The target is a DUF3892 domain-containing protein from Eubacteriales.

Target sequence: MDIREVKVNAAGEVTDVMINGNTYSMEKAVQFAKSGIIEGAKISARENGEHYISHLGDMELTQLPKFV

Starting antibody Fv, with heavy and light chains each numbered sequentially: VH: QVQLVQSGGEVKKPGASVKVSCKASGYNILDGPISWVRQAPGQGLEWMGWIIARHDLINYEQKFQGRVTMTTDTSTGTAYMELRSLTSDDTAVYYCARGPEDKELDVIMFALDVWGQGTTVTVSS VL: DIQLTQSPDSLAVSLGERATINCKSSQSLFSDYLKKSFLAWYQQKPGQPPKLLIYWGSTRASGVPDRFSGSGSGTDFTLTISSLQAEDVAVYYCQQHRAGVLTFGGGTKVDIK

This is the structural model for those sequences.
């Protein structure tokens, strides 16, 4: 499974991802990444302890095309 | 007493389609993947795909892409697998199986802990 | 794509003796995040669906006898039956469950010598 597009907030943080034409929250996407479903996903932690996907292989998630 | 109960065996001609049902009981079919696995006579296990209905996620094994469709009917708790354009190479026992969500680890599991009884599909001219 | 290679294809073991089945993965199945391996083992007897024995590489499924154990190191995995019983005559399969594509090994037939 691949993440194709992302949605960002005003701070430039990814809040949602698109997989197979469906939109998922970052929390749900982290569950998929933990489960090994998302190719190349790297899970990082914010200072508040929240987990997020930072990269797909060498690509930062913020480099993907954006949706609204 | 989690169970997966499959529809009965079928005999098909080449070029036809088959739709196998898999009724879940004792748990909510939305709570984790349903995988479909087949086994040709005297052969090993071959994964065909999985569906996670709660998340609208489906993944088909590439060799079946384009001729398999996996769906669920959540009102009846039933999963379906339809295989089209059958050939004699599709003669097999078809299993549905579940992988439960591990709530403590917050991980979707694809280890298959409950299996249906199998549905024999015979494709002959 | 992850490939699983089981060995041997078949083995015969005397009752009460140790049976050892190997499964090699083309890529690591270890999750650094979870500290577990995405590998499962199944037993299949004729005319029956497979039965889950081991998941996470080494965790025994509920109701599985203690003589079954799994071990491994990311790419090289072993199923051990410490004292073979008559009811253990079956075909055994490994399966990886990390990727969005599930893969089964080719199977290992275990018989009594």
């Amino acid at each position: 499974m691949d993440i194709r597009e992302v949605k960002v907030n005003a701070a430039g943080e990814v809040t949602d991802v698109m997989i197979n034409g469906n939109t998922y929250s970052m929390e749900k996407a982290v569950q998929f990444a933990k489960s090994g479903i998302i190719e190349g996903a790297k899970i990082s932690a914010r200072e508040n302890g929240e987990h997020y996907i930072s990269h797909l292989g060498d690509m930062e998630l913020t480099q993907l095309p954006k949706f609204v | 007493q989690v169970q997966l109960v499959q529809s009965g065996g079928e005999v098909k001609k080449p070029g036809a389609s088959v739709k196998v049902s898999c009724k879940a009981s004792g748990y909510n079919i939305l709570d984790g993947p349903i995988s479909w696995v087949r086994q040709a006579p005297g052969q090993g296990l071959e994964w065909m795909g999985w569906i996670i209905a709660r998340h609208d996620l489906i993944n088909y094994e590439q060799k079946f892409q384009g001729r398999v469709t996996m769906t669920t009917d959540t009102s009846t708790g039933t999963a379906y697998m339809e295989l089209r354009s059958l050939t004699s190479d599709d003669t097999a026992v078809y299993y549905c199986a579940r992988g439960p969500e591990d709530k403590e680890l917050d991980v979707i599991m694809f280890a298959l802990d409950v299996w249906g009884q199998g549905t024999t599909v015979t494709v002959s001219s | 794509d992850i490939q699983l290679t089981q060995s041997p294809d078949s083995l015969a073991v005397s009752l009460g003796e140790r049976a050892t089945i190997n499964c090699k993965s083309s890529q690591s199945l270890f999750s650094d995040y979870l500290k577990k391996s995405f590998l499962a083992w199944y037993q299949q007897k004729p005319g029956q669906p497979p039965k889950l024995l081991i998941y996470w590489g080494s965790t025994r499924a509920s109701g599985v006898p203690d003589r079954f154990s799994g071990s491994g190191s990311g790419t090289d995995f072993t199923l051990t039956i410490s004292s073979l019983q008559a009811e253990d005559v079956a075909v055994y399969y490994c399966q990886q469950h990390r990727a969005g594509v599930l893969t089964f090994g080719g199977g290992t037939k275990v018989d009594i010598k």

Every structure and binding effect described here comes from computed models of the complex, and none is measured.

## Candidate 1: light A99S

Light A99, in CDR-L3, just grazes G36 in a target loop. Computed for A99S: essentially unaltered binding. The serine forms a main-chain hydrogen bond with target G36 and also hydrogen-bonds to target E39. Bonds like these may only repay the cost of displacing water. The starting design remains the template, the best design so far.

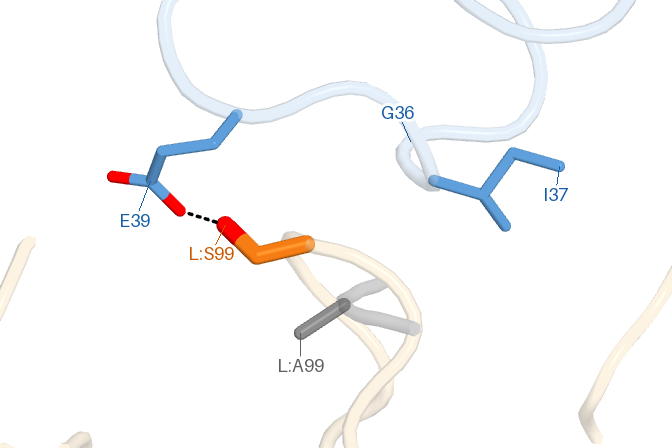
Light A99S beside target G36, I37 and E39, with the old side chain gray, the new one orange and target residues blue. Throughout, dashed lines are the polar contacts of just the one model drawn; a bond that most other predictions lack is treated as absent in the text.

## Candidate 2: heavy D106S

Heavy D106, in CDR-H3, rests against the target's helical Q31 and hydrogen-bonds to it. For this binder, D106S is predicted to be binding-neutral. Serine hardly reaches Q31, while light A99 gains a backbone hydrogen bond to target M1. The aspartate's bond seems either minor or offset. The template stands.

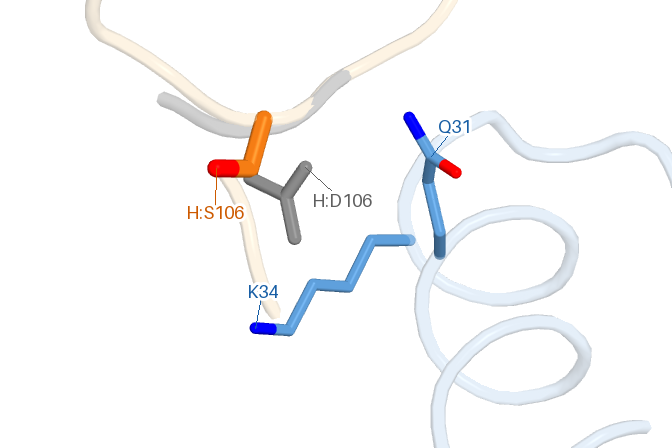
Heavy D106S with target Q31 and K34.

## Candidate 3: light G100W

Light G100, in CDR-L3, lies at the edge of contact with target G36 and I37. G100W weakens predicted binding. Tryptophan does reach target M1 and I37, but its bulk may crowd the meeting of the two loops, or CDR-L3 may need glycine's backbone freedom. The edit is dropped.

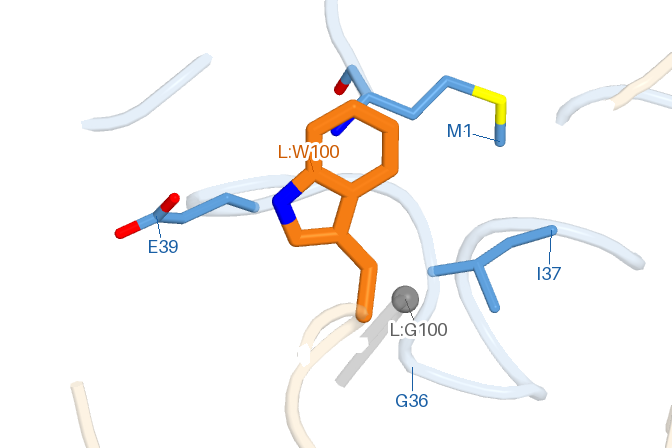
Light G100W with target M1, G36, I37 and E39.

## Candidate 4: heavy E101Q

Heavy E101, in CDR-H3, only brushes target Q31. The predicted call on E101Q: no real effect on binding. Glutamine holds no lasting contact with the target, and light A99 again bonds to the backbone of target M1. The negative charge appears dispensable, and the template is unchanged.

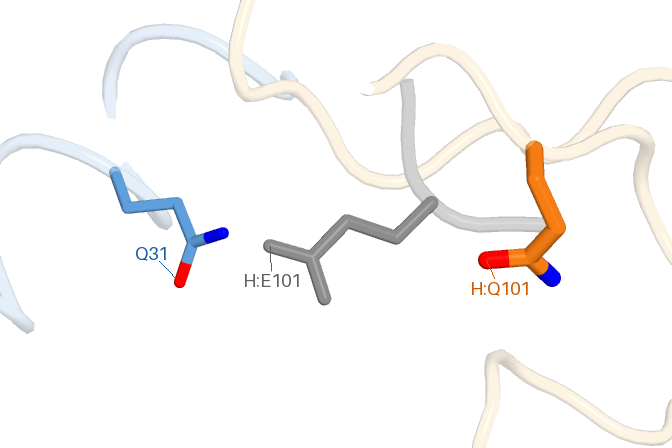
Heavy E101Q with target Q31.

## Candidate 5: heavy H55D

Heavy H55, in CDR-H2, lies against K28 and F32 of the target helix and makes a backbone hydrogen bond with Y24 on a target strand. Computed for H55D: tighter binding. Aspartate preserves these contacts and adds a salt bridge to K28, while heavy L57 gains contact with target M1. The likely reason is that a carboxylate complements lysine better than a mostly neutral histidine does. This candidate becomes the template.

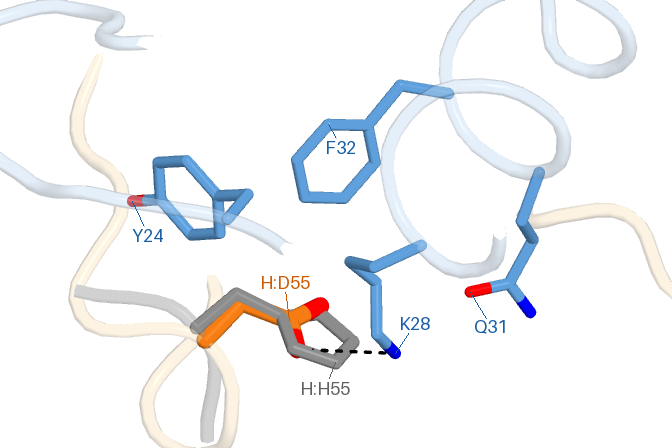
Heavy H55D with target Y24, K28, Q31 and F32.

## Candidate 6: light A99Y

In the new template, light A99 makes main-chain hydrogen bonds with target M1 and G36. For this binder, A99Y is expected to make little difference to binding. Tyrosine keeps the G36 bond, loses the M1 bond and leans on target E39, perhaps an even trade. The template keeps alanine.

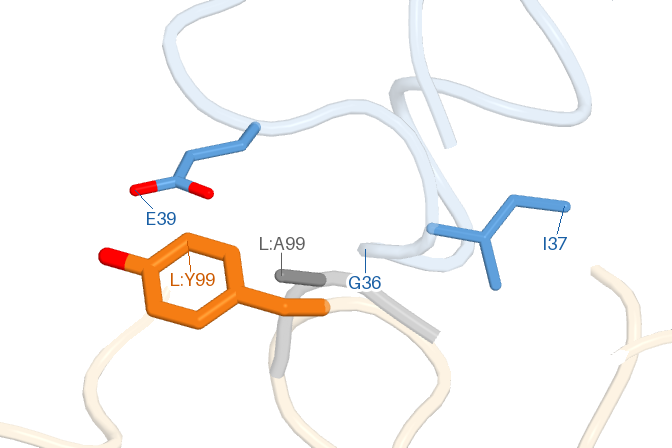
Light A99Y with target G36, I37 and E39.

## Candidate 7: heavy I52W

Heavy I52, in CDR-H2, makes only glancing contact with target I37. I52W weakens binding in the model. Tryptophan settles against target F32, but heavy I108 loses its hold on target Q31 and F32, and heavy R54 comes close to the similarly charged target K28. The large ring probably disturbs neighbors that already fit, so isoleucine stays.

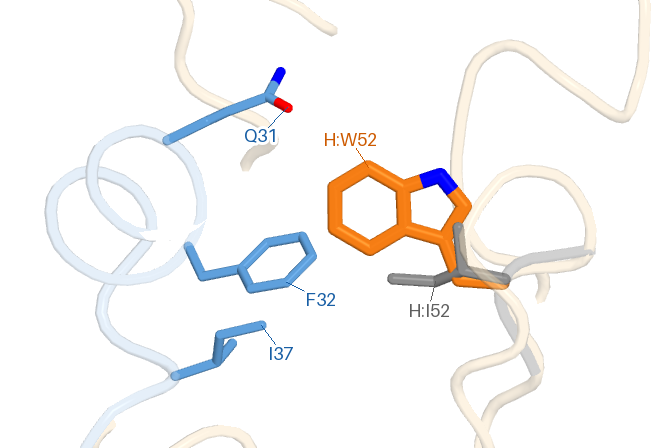
Heavy I52W with target Q31, F32 and I37.

## Candidate 8: heavy W50F, light Y33E and light G100F

Heavy W50, in CDR-H2, covers target I37. Light Y33, in CDR-L1, lies against target K34 and I43, and light G100 shares a main-chain hydrogen bond with target G36. The predicted call on the three edits: reduced binding.

Heavy F50 no longer holds I37, and light E33 retains only I43. Light F100 meets target M1 and I37, but both it and light A99 lack the bond to G36. Heavy L105 gains a backbone bond to K34. No single edit can be blamed, although the result echoes the earlier trouble with an aromatic at light 100. None is carried forward.

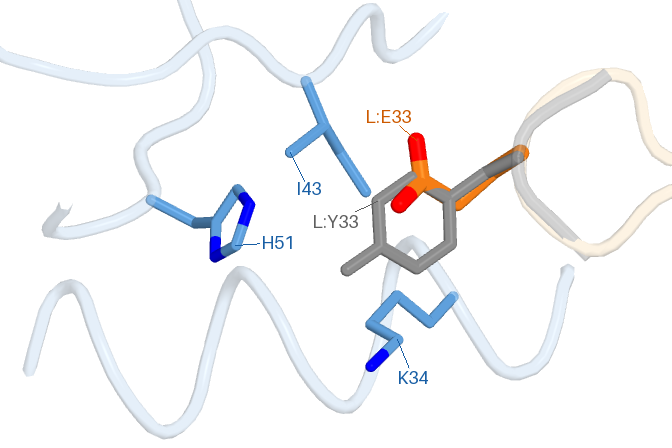
Light Y33E with target K34, I43 and H51.

## Candidate 9: light H97P

Light H97, in CDR-L3, skims target S35 and G36. Computed for H97P: tighter binding. Proline only grazes target G36 and I37, while light Y33 loses contact with target I43 and light G100 loses its bond to G36. The contacts do not explain the gain, though proline may hold the loop in a favorable shape. This candidate becomes the template.

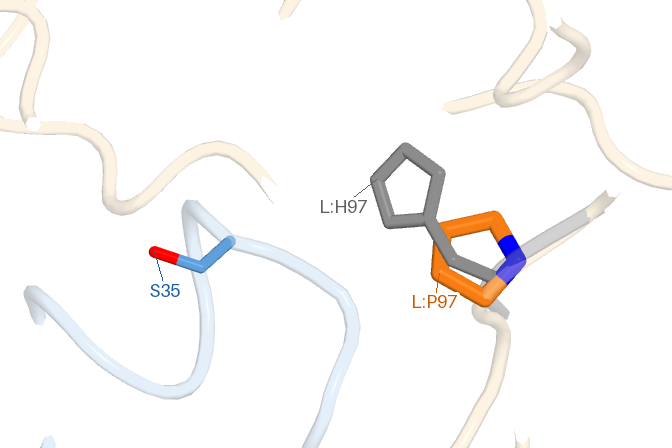
Light H97P with target S35.

## Candidate 10: heavy F110V

Heavy F110, in CDR-H3, sits against target I37. For this binder, F110V is predicted to hinder binding. Valine falls out of contact, and heavy E101 loses a hydrogen bond it makes to target Q31 in this template. Light Y33 gains contact with target I43 and a hydrogen bond to target H51, apparently without compensating. Valine is probably too short to bury I37, and phenylalanine stays.

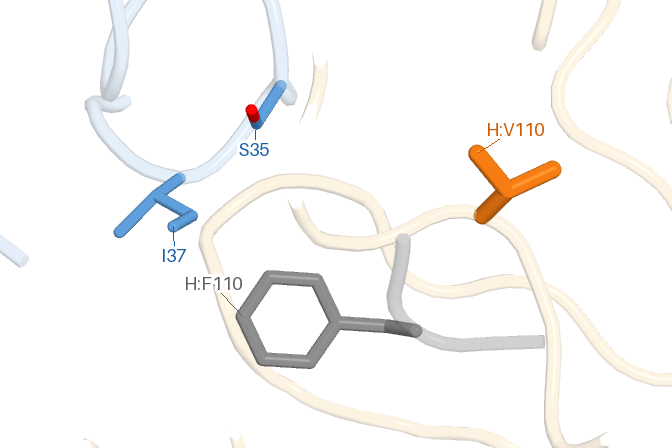
Heavy F110V with target S35 and I37.

## Candidate 11: light A99S

Light A99 now touches target E39 as well as bonding to the backbone of target M1 and G36. On this template, A99S leaves predicted binding about unchanged. Serine retains the backbone bonds and hydrogen-bonds to E39, which again seems to add little. The template stands.

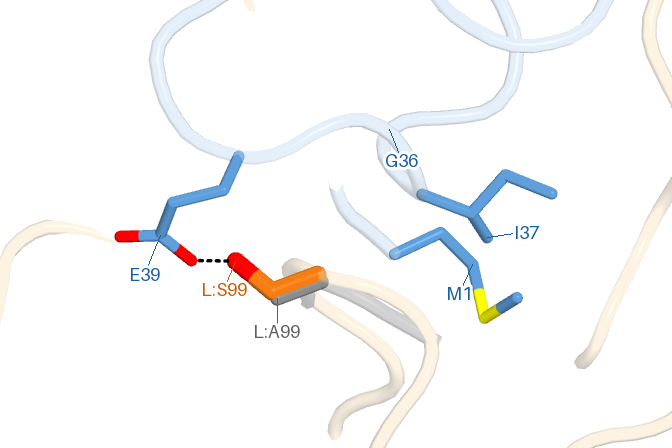
Light A99S with target M1, G36, I37 and E39.

## Candidate 12: heavy R54L, heavy F110V and light A99L

Heavy R54, in CDR-H2, has no persistent target contact. Heavy F110 covers target I37, and light A99 meets target M1, G36 and E39. The predicted call on this combination: greatly reduced binding.

Neither heavy L54 nor V110 engages the target, and light L99 keeps G36 and E39 but loses the M1 bond. Heavy W50 also slips off I37, and heavy D56 and E101 lose hydrogen bonds to target Y24 and Q31, respectively. Light Y33 again picks up target I43 and H51. F110V is unfavorable alone and probably contributes, but the further decline cannot be assigned to one edit. Uncovering I37 from both aromatics is a plausible cause. All three edits are dropped.

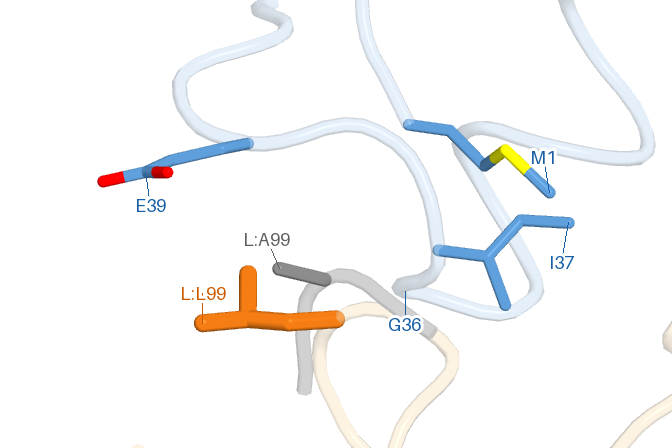
Light A99L with target M1, G36, I37 and E39.

## Candidate 13: heavy V107I

Heavy V107, in CDR-H3, nestles against K34 and S35 of the target helix. Computed for V107I: much the same binding. Isoleucine keeps K34 but not S35, suggesting that the extra carbon finds no useful space to fill. The template keeps valine.

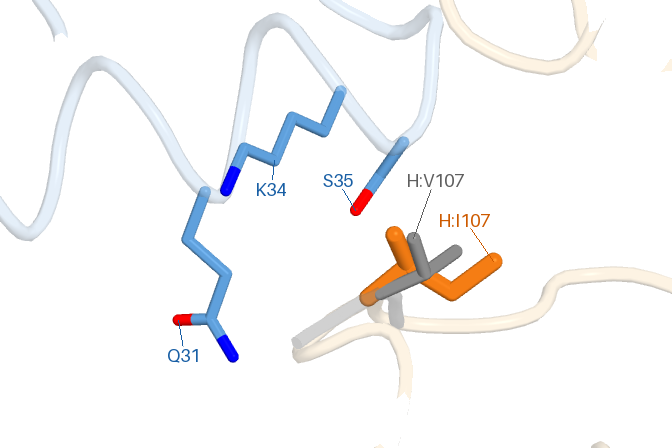
Heavy V107I with target Q31, K34 and S35.

## Candidate 14: heavy L105A

Heavy L105, in CDR-H3, has only marginal contact with target K34. For this binder, L105A is modelled as binding-neutral. Alanine stays clear of the target, and heavy D106 no longer rests against target Q31. The leucine side chain seems peripheral, and the template is unchanged.

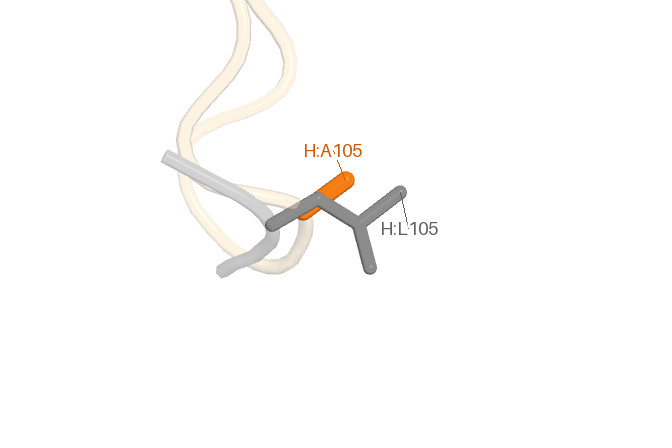
Heavy L105A, with no target residue near enough to be drawn.

## Candidate 15: heavy P33A, light G57A and light A99S

Heavy P33, in CDR-H1, and light G57, in CDR-L2, make no lasting target contact. Light A99 meets target M1, G36 and E39. Together, the edits strengthen predicted binding.

Both new alanines remain out of contact, and light S99 adds its hydrogen bond to E39. Heavy L57 gains target Y24 and light Y33 gains target I43, while heavy E101 loses its bond to target Q31 and heavy I108 leaves target F32. Since A99S alone is neutral, the alanines may act through loop shape, separately or with the serine, but no variant isolates either. All three edits enter the template.

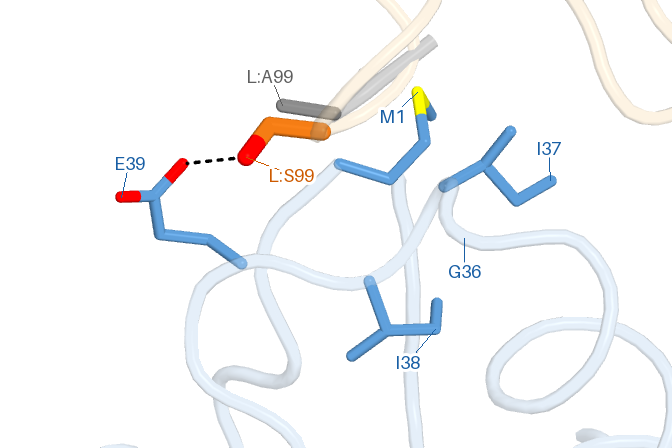
Light A99S with target M1, G36, I37, I38 and E39.

## Candidate 16: light Y33V

Light Y33 here spans target K34, I43 and H51 and hydrogen-bonds to K34. The predicted call on Y33V: no appreciable change in binding. Valine retains only I43, while heavy L105 gains a backbone hydrogen bond to K34. That bond may compensate, or the tyrosine may matter less than its reach suggests. The template stands.

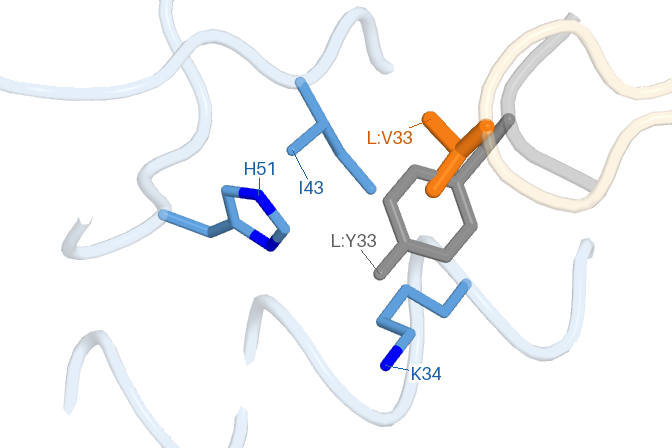
Light Y33V with target K34, I43 and H51.

## The final design

The best design is candidate 15, carrying heavy P33A and H55D with light G57A, H97P and A99S. It is predicted to bind far better than the start, and its interface is modelled with confidence.

Final sequence: VH: QVQLVQSGGEVKKPGASVKVSCKASGYNILDGAISWVRQAPGQGLEWMGWIIARDDLINYEQKFQGRVTMTTDTSTGTAYMELRSLTSDDTAVYYCARGPEDKELDVIMFALDVWGQGTTVTVSS VL: DIQLTQSPDSLAVSLGERATINCKSSQSLFSDYLKKSFLAWYQQKPGQPPKLLIYWASTRASGVPDRFSGSGSGTDFTLTISSLQAEDVAVYYCQQPRSGVLTFGGGTKVDIK

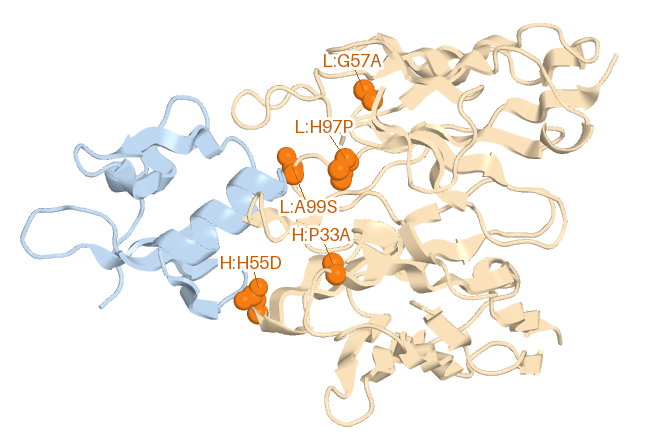
The final complex, with the target pale blue, the binder pale orange and side chains that differ from the start as orange spheres.

## What this target wants

The predictions favor an acidic side chain at heavy 55, opposite target K28, and large aromatics over target I37. Heavy F110 has direct support from a single edit, whereas heavy W50 is changed only in combination. The modelled interface also uses nonpolar heavy L57 against target M1, Y24 and F32, and heavy V107 and I108 along the target helix. Backbone hydrogen bonds join CDR-H2 to target N20, N22 and Y24.

In CDR-L3, the models favor proline at light 97 and glycine at light 100. Light 99 keeps its main-chain bond to target G36 and tolerates alanine, serine or tyrosine. The alanines at heavy 33 and light 57 are supported only as a group with light S99. Heavy 101, 105 and 106 and light 33 each tolerate the substitution tried alone.

The predictions argue against bulky rings at heavy 52 or light 100 and against shrinking the cover over target I37. An added contact is most promising when it complements the target's chemistry and leaves neighboring contacts intact.